# Shaping a nanobody against hemerythrin

The target is hemerythrin from *Magelona berkeleyi*.

Target sequence: MPSYKCPEPYVWDCSFRTFYQQIDEDHKGLFLATFTVAAFPFSKSALKNLNAVMIQHFVNEENIMKRAEYVGFPEHKKIHDEFLAKLAGFSCPVGQGDIDFAKQWLVDHVKNIDFKYKRQL

Starting nanobody, numbered sequentially along the chain: QVQLVQSGGGLVQAGGSLRLSCAASVRSFILYFVGWYRQAPGKQRELVADITLGGNSDYADSGKGRFTISRDNAKNTVYLQMNRLKPEDTAVYYCHAAPTGDSPRLAWGQGTQVTVSS

Co-folded model of the target and the binder:
């Protein structure tokens, strides 16, 4: 799977659009939460917030996939569950390696994995 | 450049209370994440408390149990309530914030002196 350039500043832009309103709004919030952890790596509340918004987004997105009977749903959910396990292992101060990983994962996940469901939900 | 406007602070006797506030100078800067920091003379700046838009908050050990961070979203303002103040709490207090929206721009407050006399 290709690796995409992270935006600088780290913010959602139109290149990430899935054209599903709820998903696109959720993604904007994920970029903001990830940026906030990067900017405030000592903040437990910022890290808790990133975990919380990621969990809620995955629930929202998975429900949309299930309702549409998206054939890729089982594999997509597995990818989500693996990332949540990794994210749950982060601790403050969040190291630069973990920050870089989370930033790159989100960008690549949207463009490589989420884009597969375009026009199918 | 967006500025955070701080108010509160001043001179208080040990055991007293103060409430600091932090608000954005422009209404388009909606406070998403706010951290309160303090710096005493000759010491490094340290985090005191922080809060997210959703209300998740955390406190440094030095103020835990005495300090409360809160937010009033209608006023786009964050408060630090400091109770049972000690001379060791004497410092310049700063707020630092990230906004909501598509273009994150971190901002600092101007600083507020808190002096706790014994």
């Amino acid at each position: 799977m290709p690796s995409y350039k992270c935006p600088e500043p780290y913010v959602w832009d139109c290149s990430f659009r899935t054209f599903y309103q709820q998903i696109d709004e959720d993604h904007k919030g994920l970029f903001l939460a990830t940026f906030t952890v990067a900017a405030f790596p000592f903040s437990k509340s910022a890290l808790k917030n990133l975990n919380a918004v990621m969990i809620q987004h995955f629930v929202n997105e998975e429900n949309i996939m299930k309702r549409a009977e998206y054939v890729g749903f089982p594999e997509h959910k597995k990818i989500h569950d693996e990332f949540l396990a990794k994210l749950a292992g982060f601790s403050c101060p969040v190291g630069q390696g973990d920050i870089d990983f989370a930033k790159q994962w989100l960008v690549d996940h949207v463009k490589n994995i989420d884009f597969k469901y375009k026009r199918q939900l | 450049q967006v500025q955070l406007v701080q108010s509160g602070g001043g001179l208080v006797q040990a055991g007293g209370s103060l409430r600091l506030s932090c608000a954005a100078s422009v209404r388009s800067f909606i406070l998403y994440f706010v951290g309160w920091y303090r710096q005493a003379p000759g010491k490094q700046r340290e985090l005191v408390a922080d809060i997210t838009l959703g209300g998740n908050s955390d406190y440094a050990d030095s103020g835990k149990g005495r300090f409360t961070i809160s937010r009033d979203n209608a006023k786009n303002t964050v408060y630090l309530q400091m109770n049972r103040l000690k001379p060791e709490d004497t410092a310049v207090y700063y707020c630092h914030a990230a906004p909501t929206g598509d273009s994150p721009r971190l901002a600092w407050g101007q600083g507020t002196q808190v002096t706790v006399s014994s």

All structures and changes in binding described here come from computation, not experiment.

## The surface around target Phe40

The first mutant changes the nanobody's phenylalanine 33 to methionine, asparagine 56 to aspartate and proline 104 to threonine. In the starting template, Phe33 (CDR1) rests on target Thr36, Phe40, Ser43 and Ala46, Asn56 (CDR2) grazes Ser45, and Pro104 (CDR3) lies against Val11 and Phe35. The result is a large predicted loss. Met33 misses target Ser43, the other new residues find no stable partner, and binder Leu106 leaves target Phe40, suggesting looser hydrophobic packing.

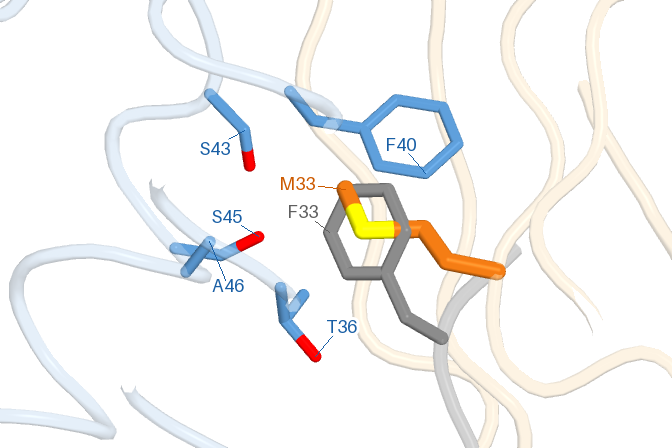
Phenylalanine 33 to methionine near target Thr36, Phe40 and Ala46, with the old side chain gray, the new one orange and target residues blue. In every panel, a dashed line is a polar contact in that particular model; the text follows the consensus of the predictions, so the two can differ.

Phenylalanine 33 to aspartate is next paired with leucine 106 to threonine. Both original residues touch target Phe40, and Leu106 also covers Phe35 and Ala39. This mutant is far less likely to bind, by the model. No reliable pose emerges, plausibly because polar groups suit this greasy patch poorly.

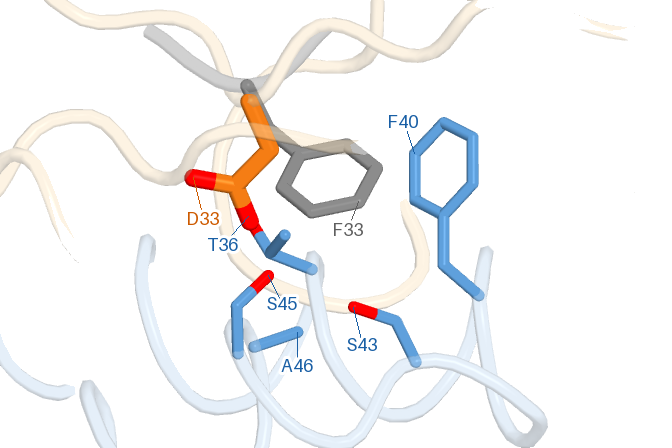
Phenylalanine 33 to aspartate, overlaid on the template's pose near target Thr36, Phe40 and Ala46.

## CDR2 and target Ser43 and Ser45

Another mutant combines aspartate 50 to arginine, isoleucine 51 to lysine and aspartate 102 to glutamate. Asp50 hydrogen-bonds to target Ser43 and Ser45, while Ile51 brushes Ser45 and Asp102 brushes Val11. The modelled interaction gets much weaker, and the nanobody cannot be placed with confidence. A long, positive arginine probably cannot replace the short carboxylate that accepts bonds from the serines.

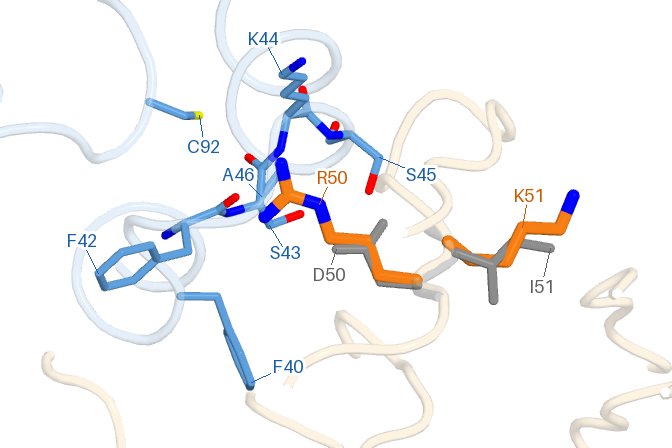
Aspartate 50 to arginine and isoleucine 51 to lysine, overlaid on the template's pose near target Ser43, Lys44 and Ser45.

Phenylalanine 33 to proline and aspartate 50 to asparagine together alter the ring on target Phe40 and the partner of both serines. They are predicted to diminish binding. The nanobody docks differently, with Pro33 on target Phe35, Ala39 and Phe40, and Asn50 on Phe40. The original residues may help fix its orientation.

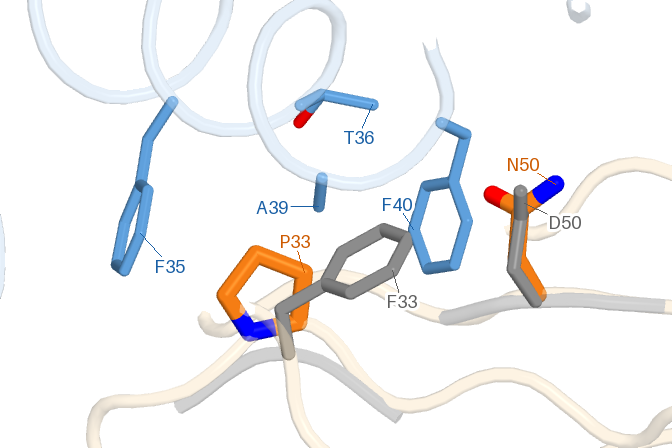
Phenylalanine 33 to proline and aspartate 50 to asparagine near target Phe35, Ala39 and Phe40, with the template overlaid on the new pose.

## CDR3 and target Leu32 and Phe35

Serine 57 to threonine, serine 103 to threonine and proline 104 to threonine come next. Ser57 skims target Ser45, Ser103 skims Val11, and Pro104 sits on Val11 and Phe35. This is a predicted gain, and the mutant becomes the template. Thr103 now packs against target Leu32 and Phe35, Thr104 meets Pro9, and binder Asn56 settles on Ser45, while Thr57 stays peripheral. The extra methyl at 103 may help, though no mutation is tested alone.

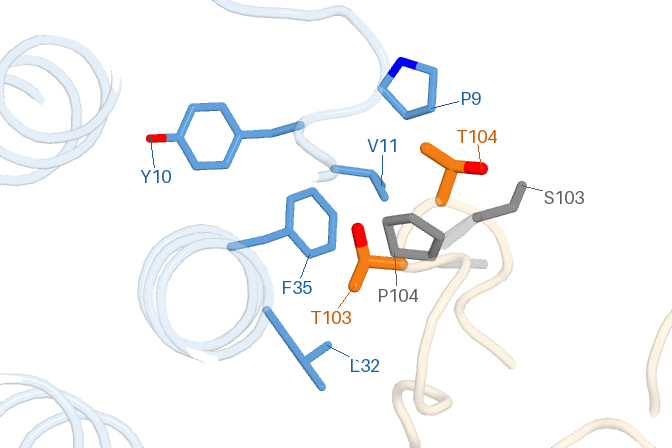
Proline 104 to threonine and serine 103 to threonine near target Pro9, Leu32 and Phe35, with the previous template overlaid on the new pose.

In the same loop, alanine 98 to valine accompanies threonine 100 to alanine. Ala98 touches target Phe40, and Thr100 only just reaches Leu32. The modelled interaction gets stronger, so both mutations join the template. Val98 spans target Phe35, Thr36 and Phe40, Ala100 and Thr104 rest on Leu32, and binder Tyr32 gains target Ala33. Fuller coverage of this helix seems to outweigh lost contacts with target Pro9, Lys44 and Ser45.

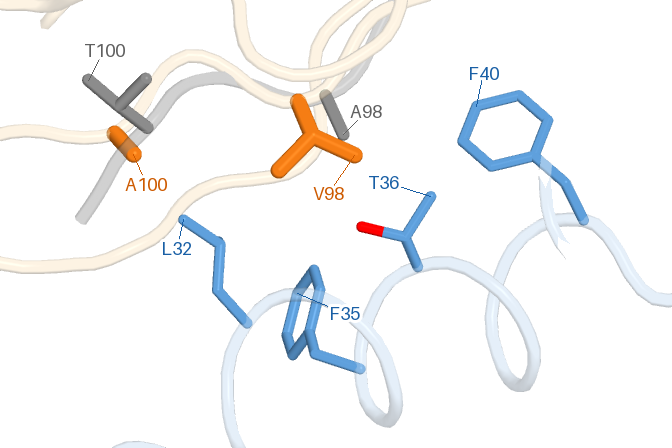
Alanine 98 to valine and threonine 100 to alanine beside target Leu32, Phe35, Thr36 and Phe40.

## The target helices around Thr36 and Asn49

The following mutant changes tyrosine 32 to isoleucine, aspartate 50 to arginine and isoleucine 51 to serine. Tyr32 lies across target Leu32, Ala33 and Thr36 and hydrogen-bonds to Asn49; Asp50 holds both serines, and Ile51 grazes Ser45. Binding is predicted to diminish sharply. No dependable pose remains, perhaps because two polar anchors disappear at once.

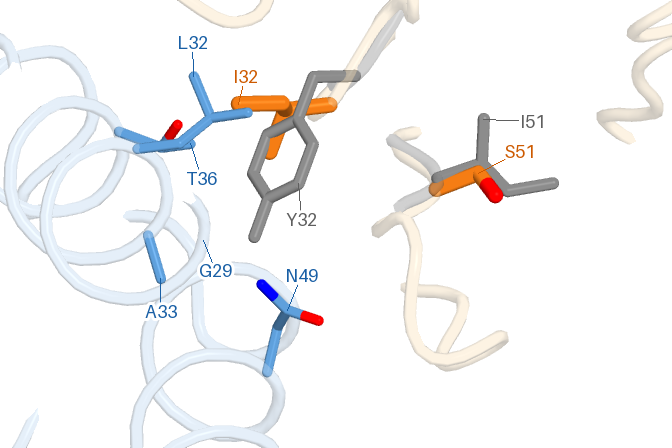
Tyrosine 32 to isoleucine and isoleucine 51 to serine, overlaid on the template's pose near target Leu32, Thr36 and Asn49.

Threonine 52 to glutamate is tested with alanine 100 to phenylalanine and arginine 105 to phenylalanine. Thr52 contacts target Ser45 and Asn49, Ala100 contacts Leu32, and Arg105 brushes Phe35. A large predicted loss follows. The pose shifts, Glu52 has no lasting contact, and neither ring finds a new partner. Binder Asp58 regains target Lys44, but Val98 leaves target Thr36 and Thr104 leaves Leu32, suggesting that added bulk unseats CDR3.

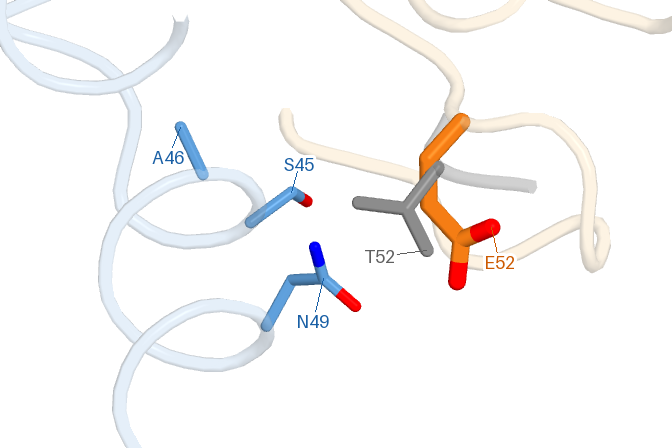
Threonine 52 to glutamate beside target Ser45, Ala46 and Asn49.

Phenylalanine 33 to glutamine and valine 98 to tyrosine replace two residues that share target Thr36 and Phe40. By the model, this mutant is much less likely to bind, and its placement is uncertain. Glutamine gives up aromatic packing, while tyrosine may overfill the space that valine fits.

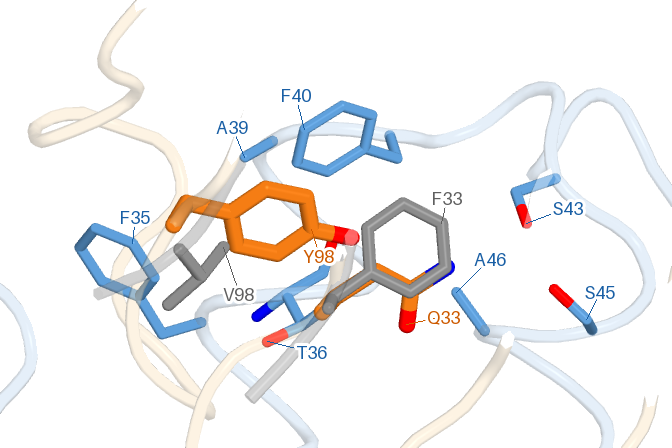
Phenylalanine 33 to glutamine and valine 98 to tyrosine, overlaid on the template's pose near target Phe35, Thr36 and Phe40.

## The flanks at target Val11 and Lys48

Aspartate 50 to serine and threonine 104 to phenylalanine change the partner of target Ser43 and Ser45 and a residue on Leu32 and Phe35. The modelled interaction gets far weaker. Ser50 bonds only to target Ser43, Phe104 moves to Val11, and contacts with target Leu32, Ala33 and Asn49 are thinned. A new hydrogen bond from binder Asp58 to the backbone of target Lys44 apparently cannot compensate.

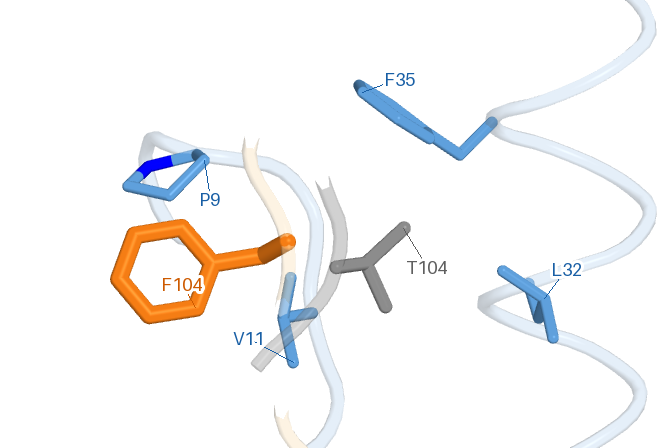
Threonine 104 to phenylalanine near target Val11, Leu32 and Phe35.

Asparagine 56 to aspartate then joins aspartate 102 to glutamate and threonine 104 to proline. Asn56 skims target Ser45, Lys48 and Asn49, Asp102 has no regular partner, and Thr104 covers Leu32 and Phe35. Predicted binding is essentially unchanged, and the template stays. Asp56 forms a salt bridge with target Lys48 and Pro104 adds Val11, but Glu102 remains free and binder Thr52 loses target Asn49. A salt bridge at the rim may be worth little in competition with water.

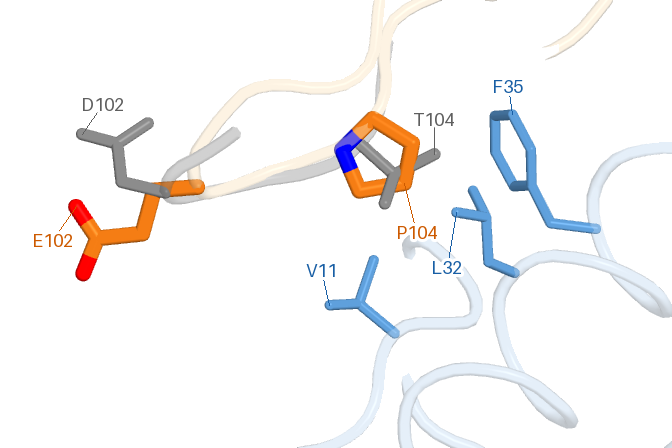
Threonine 104 to proline and aspartate 102 to glutamate near target Val11, Leu32 and Phe35.

Phenylalanine 33 to methionine returns alongside asparagine 56 to isoleucine, altering the ring on target Thr36, Phe40, Ser43 and Ala46 and the light contact near Lys48. The pair is predicted to diminish binding greatly. Yet Met33 loses only target Ser43, Ile56 packs on Ser45, Lys48 and Asn49, and binder Thr57 and Asp58 gain backbone hydrogen bonds with target Ser45. The contacts do not explain this result, although both Met33 mutants fare poorly, hinting that the flat ring matters.

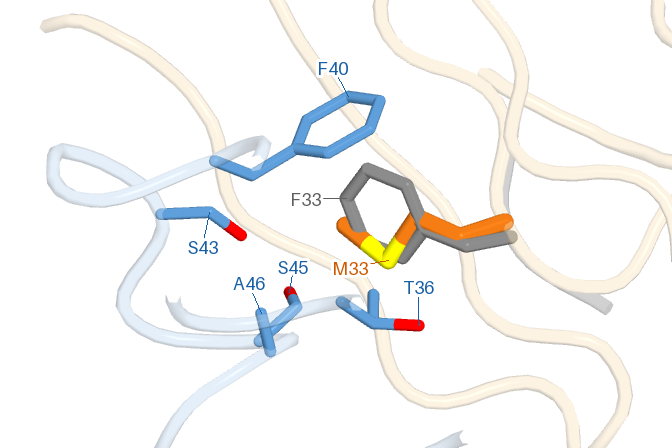
Phenylalanine 33 to methionine beside target Thr36, Phe40, Ser43 and Ala46.

## The CDR3 loop and its neighbors

Proline 99 to leucine and arginine 105 to glutamine affect a residue with no stable target contact and one that grazes Phe35. Together they are predicted to boost binding and enter the template. Neither new side chain holds the target, and binder Phe33 loses target Ser43. The cause is therefore unclear, though loop shape or reduced positive charge could contribute.

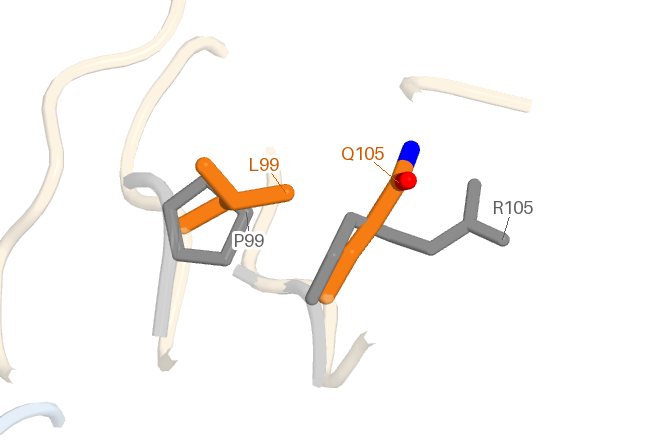
Arginine 105 to glutamine and proline 99 to leucine, with no target residue near enough to draw.

A further mutant carries threonine 52 to glutamine, asparagine 56 to tyrosine and valine 98 to phenylalanine. Thr52 rests on target Ser45, Asn56 brushes it, and Val98 spans Phe35, Thr36 and Phe40. The predicted loss is large. Gln52 hydrogen-bonds to target Ser45 and Tyr56 spreads over the neighboring helix, but Phe98 trades Phe40 for Leu32. Binder Ala100 and Thr104 leave target Leu32 and Leu106 leaves Phe35, as though the ring crowds them out.

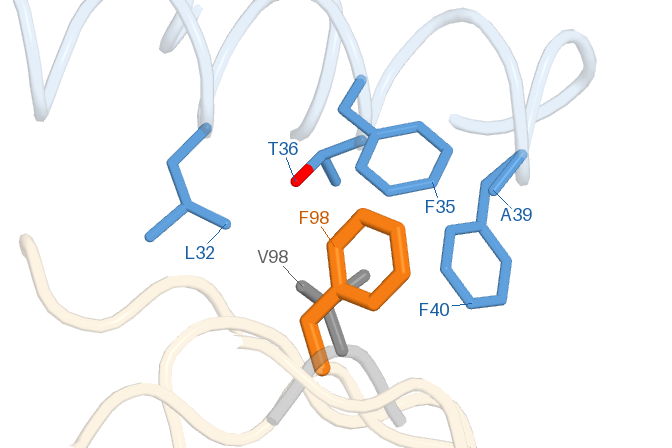
Valine 98 to phenylalanine among target Leu32, Phe35, Thr36 and Phe40.

Tyrosine 32 to isoleucine is combined with alanine 100 to glycine and threonine 103 to alanine. Tyr32 links target Leu32, Ala33, Thr36 and Asn49, Ala100 touches Leu32, and Thr103 now only skims Val11. The mutant is far less likely to bind, by the model. Ile32 retains only target Leu32, Gly100 and Ala103 lose contact, and binder Leu106 slips off target Phe40. The smaller side chains probably leave the helix poorly covered, and isoleucine cannot supply tyrosine's hydrogen bond.

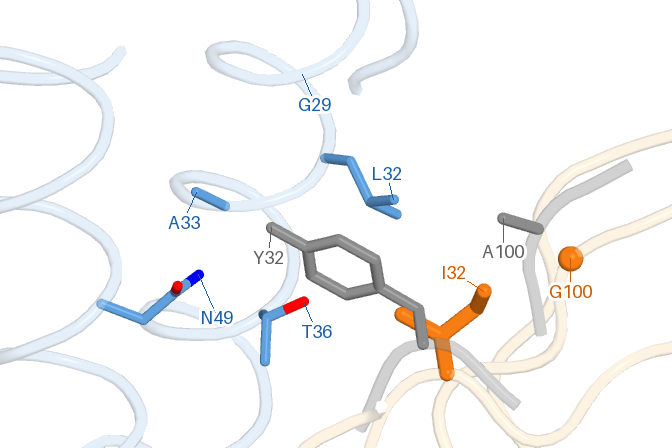
Tyrosine 32 to isoleucine and alanine 100 to glycine near target Leu32, Ala33, Thr36 and Asn49.

Phenylalanine 33 to leucine and threonine 52 to arginine replace the ring on target Thr36, Phe40 and Ala46 and the small residue on Ser45. The modelled interaction gets much weaker, with no trustworthy pose. Leucine may not reproduce the ring's fit, and arginine may be too large or repelled by target Lys44 and Lys48.

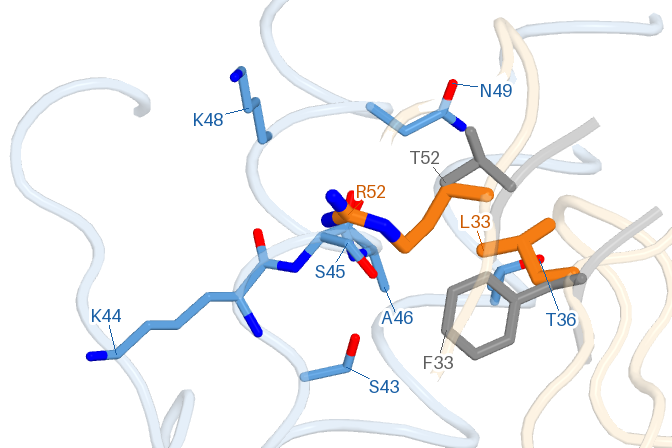
Phenylalanine 33 to leucine and threonine 52 to arginine, overlaid on the template's pose near target Thr36, Ser45 and Lys48.

## What hemerythrin asks of a binder

The best design carries Thr57, Val98, Leu99, Ala100, Thr103, Thr104 and Gln105. It is far more likely to bind than the starting nanobody, by the model, and its interface is predicted with confidence.

Final sequence: QVQLVQSGGGLVQAGGSLRLSCAASVRSFILYFVGWYRQAPGKQRELVADITLGGNTDYADSGKGRFTISRDNAKNTVYLQMNRLKPEDTAVYYCHAVLAGDTTQLAWGQGTQVTVSS

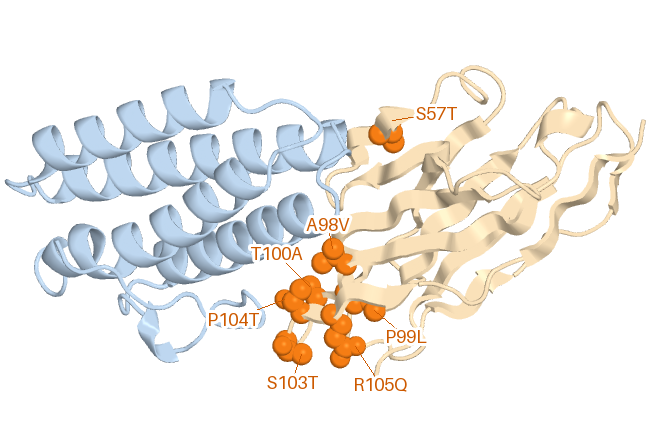
The final complex, with the target pale blue, the nanobody pale orange and side chains that differ from the start shown as orange spheres.

The predictions favor close, largely nonpolar coverage of target Leu32, Phe35, Thr36 and Phe40. Binder Phe33, Val98 and Leu106 surround target Phe40, supported by His96 and framework Tyr37. Target Leu32 suits compact partners: alanine at binder position 100 and threonine or proline at 104. Beside this patch, the predictions favor binder Tyr32 bonding to target Asn49, Asp50 bonding to both Ser43 and Ser45, and a small Thr52 against Ser45.

Because mutations always come in groups, individual preferences remain inferences. Still, the predictions argue against replacing binder Tyr32, Phe33 or Asp50, placing long side chains at 52, or putting aromatic rings at 98, 100 or 104. Extra contacts near target Lys44 and Lys48 do not appear to repay disturbing the central packing.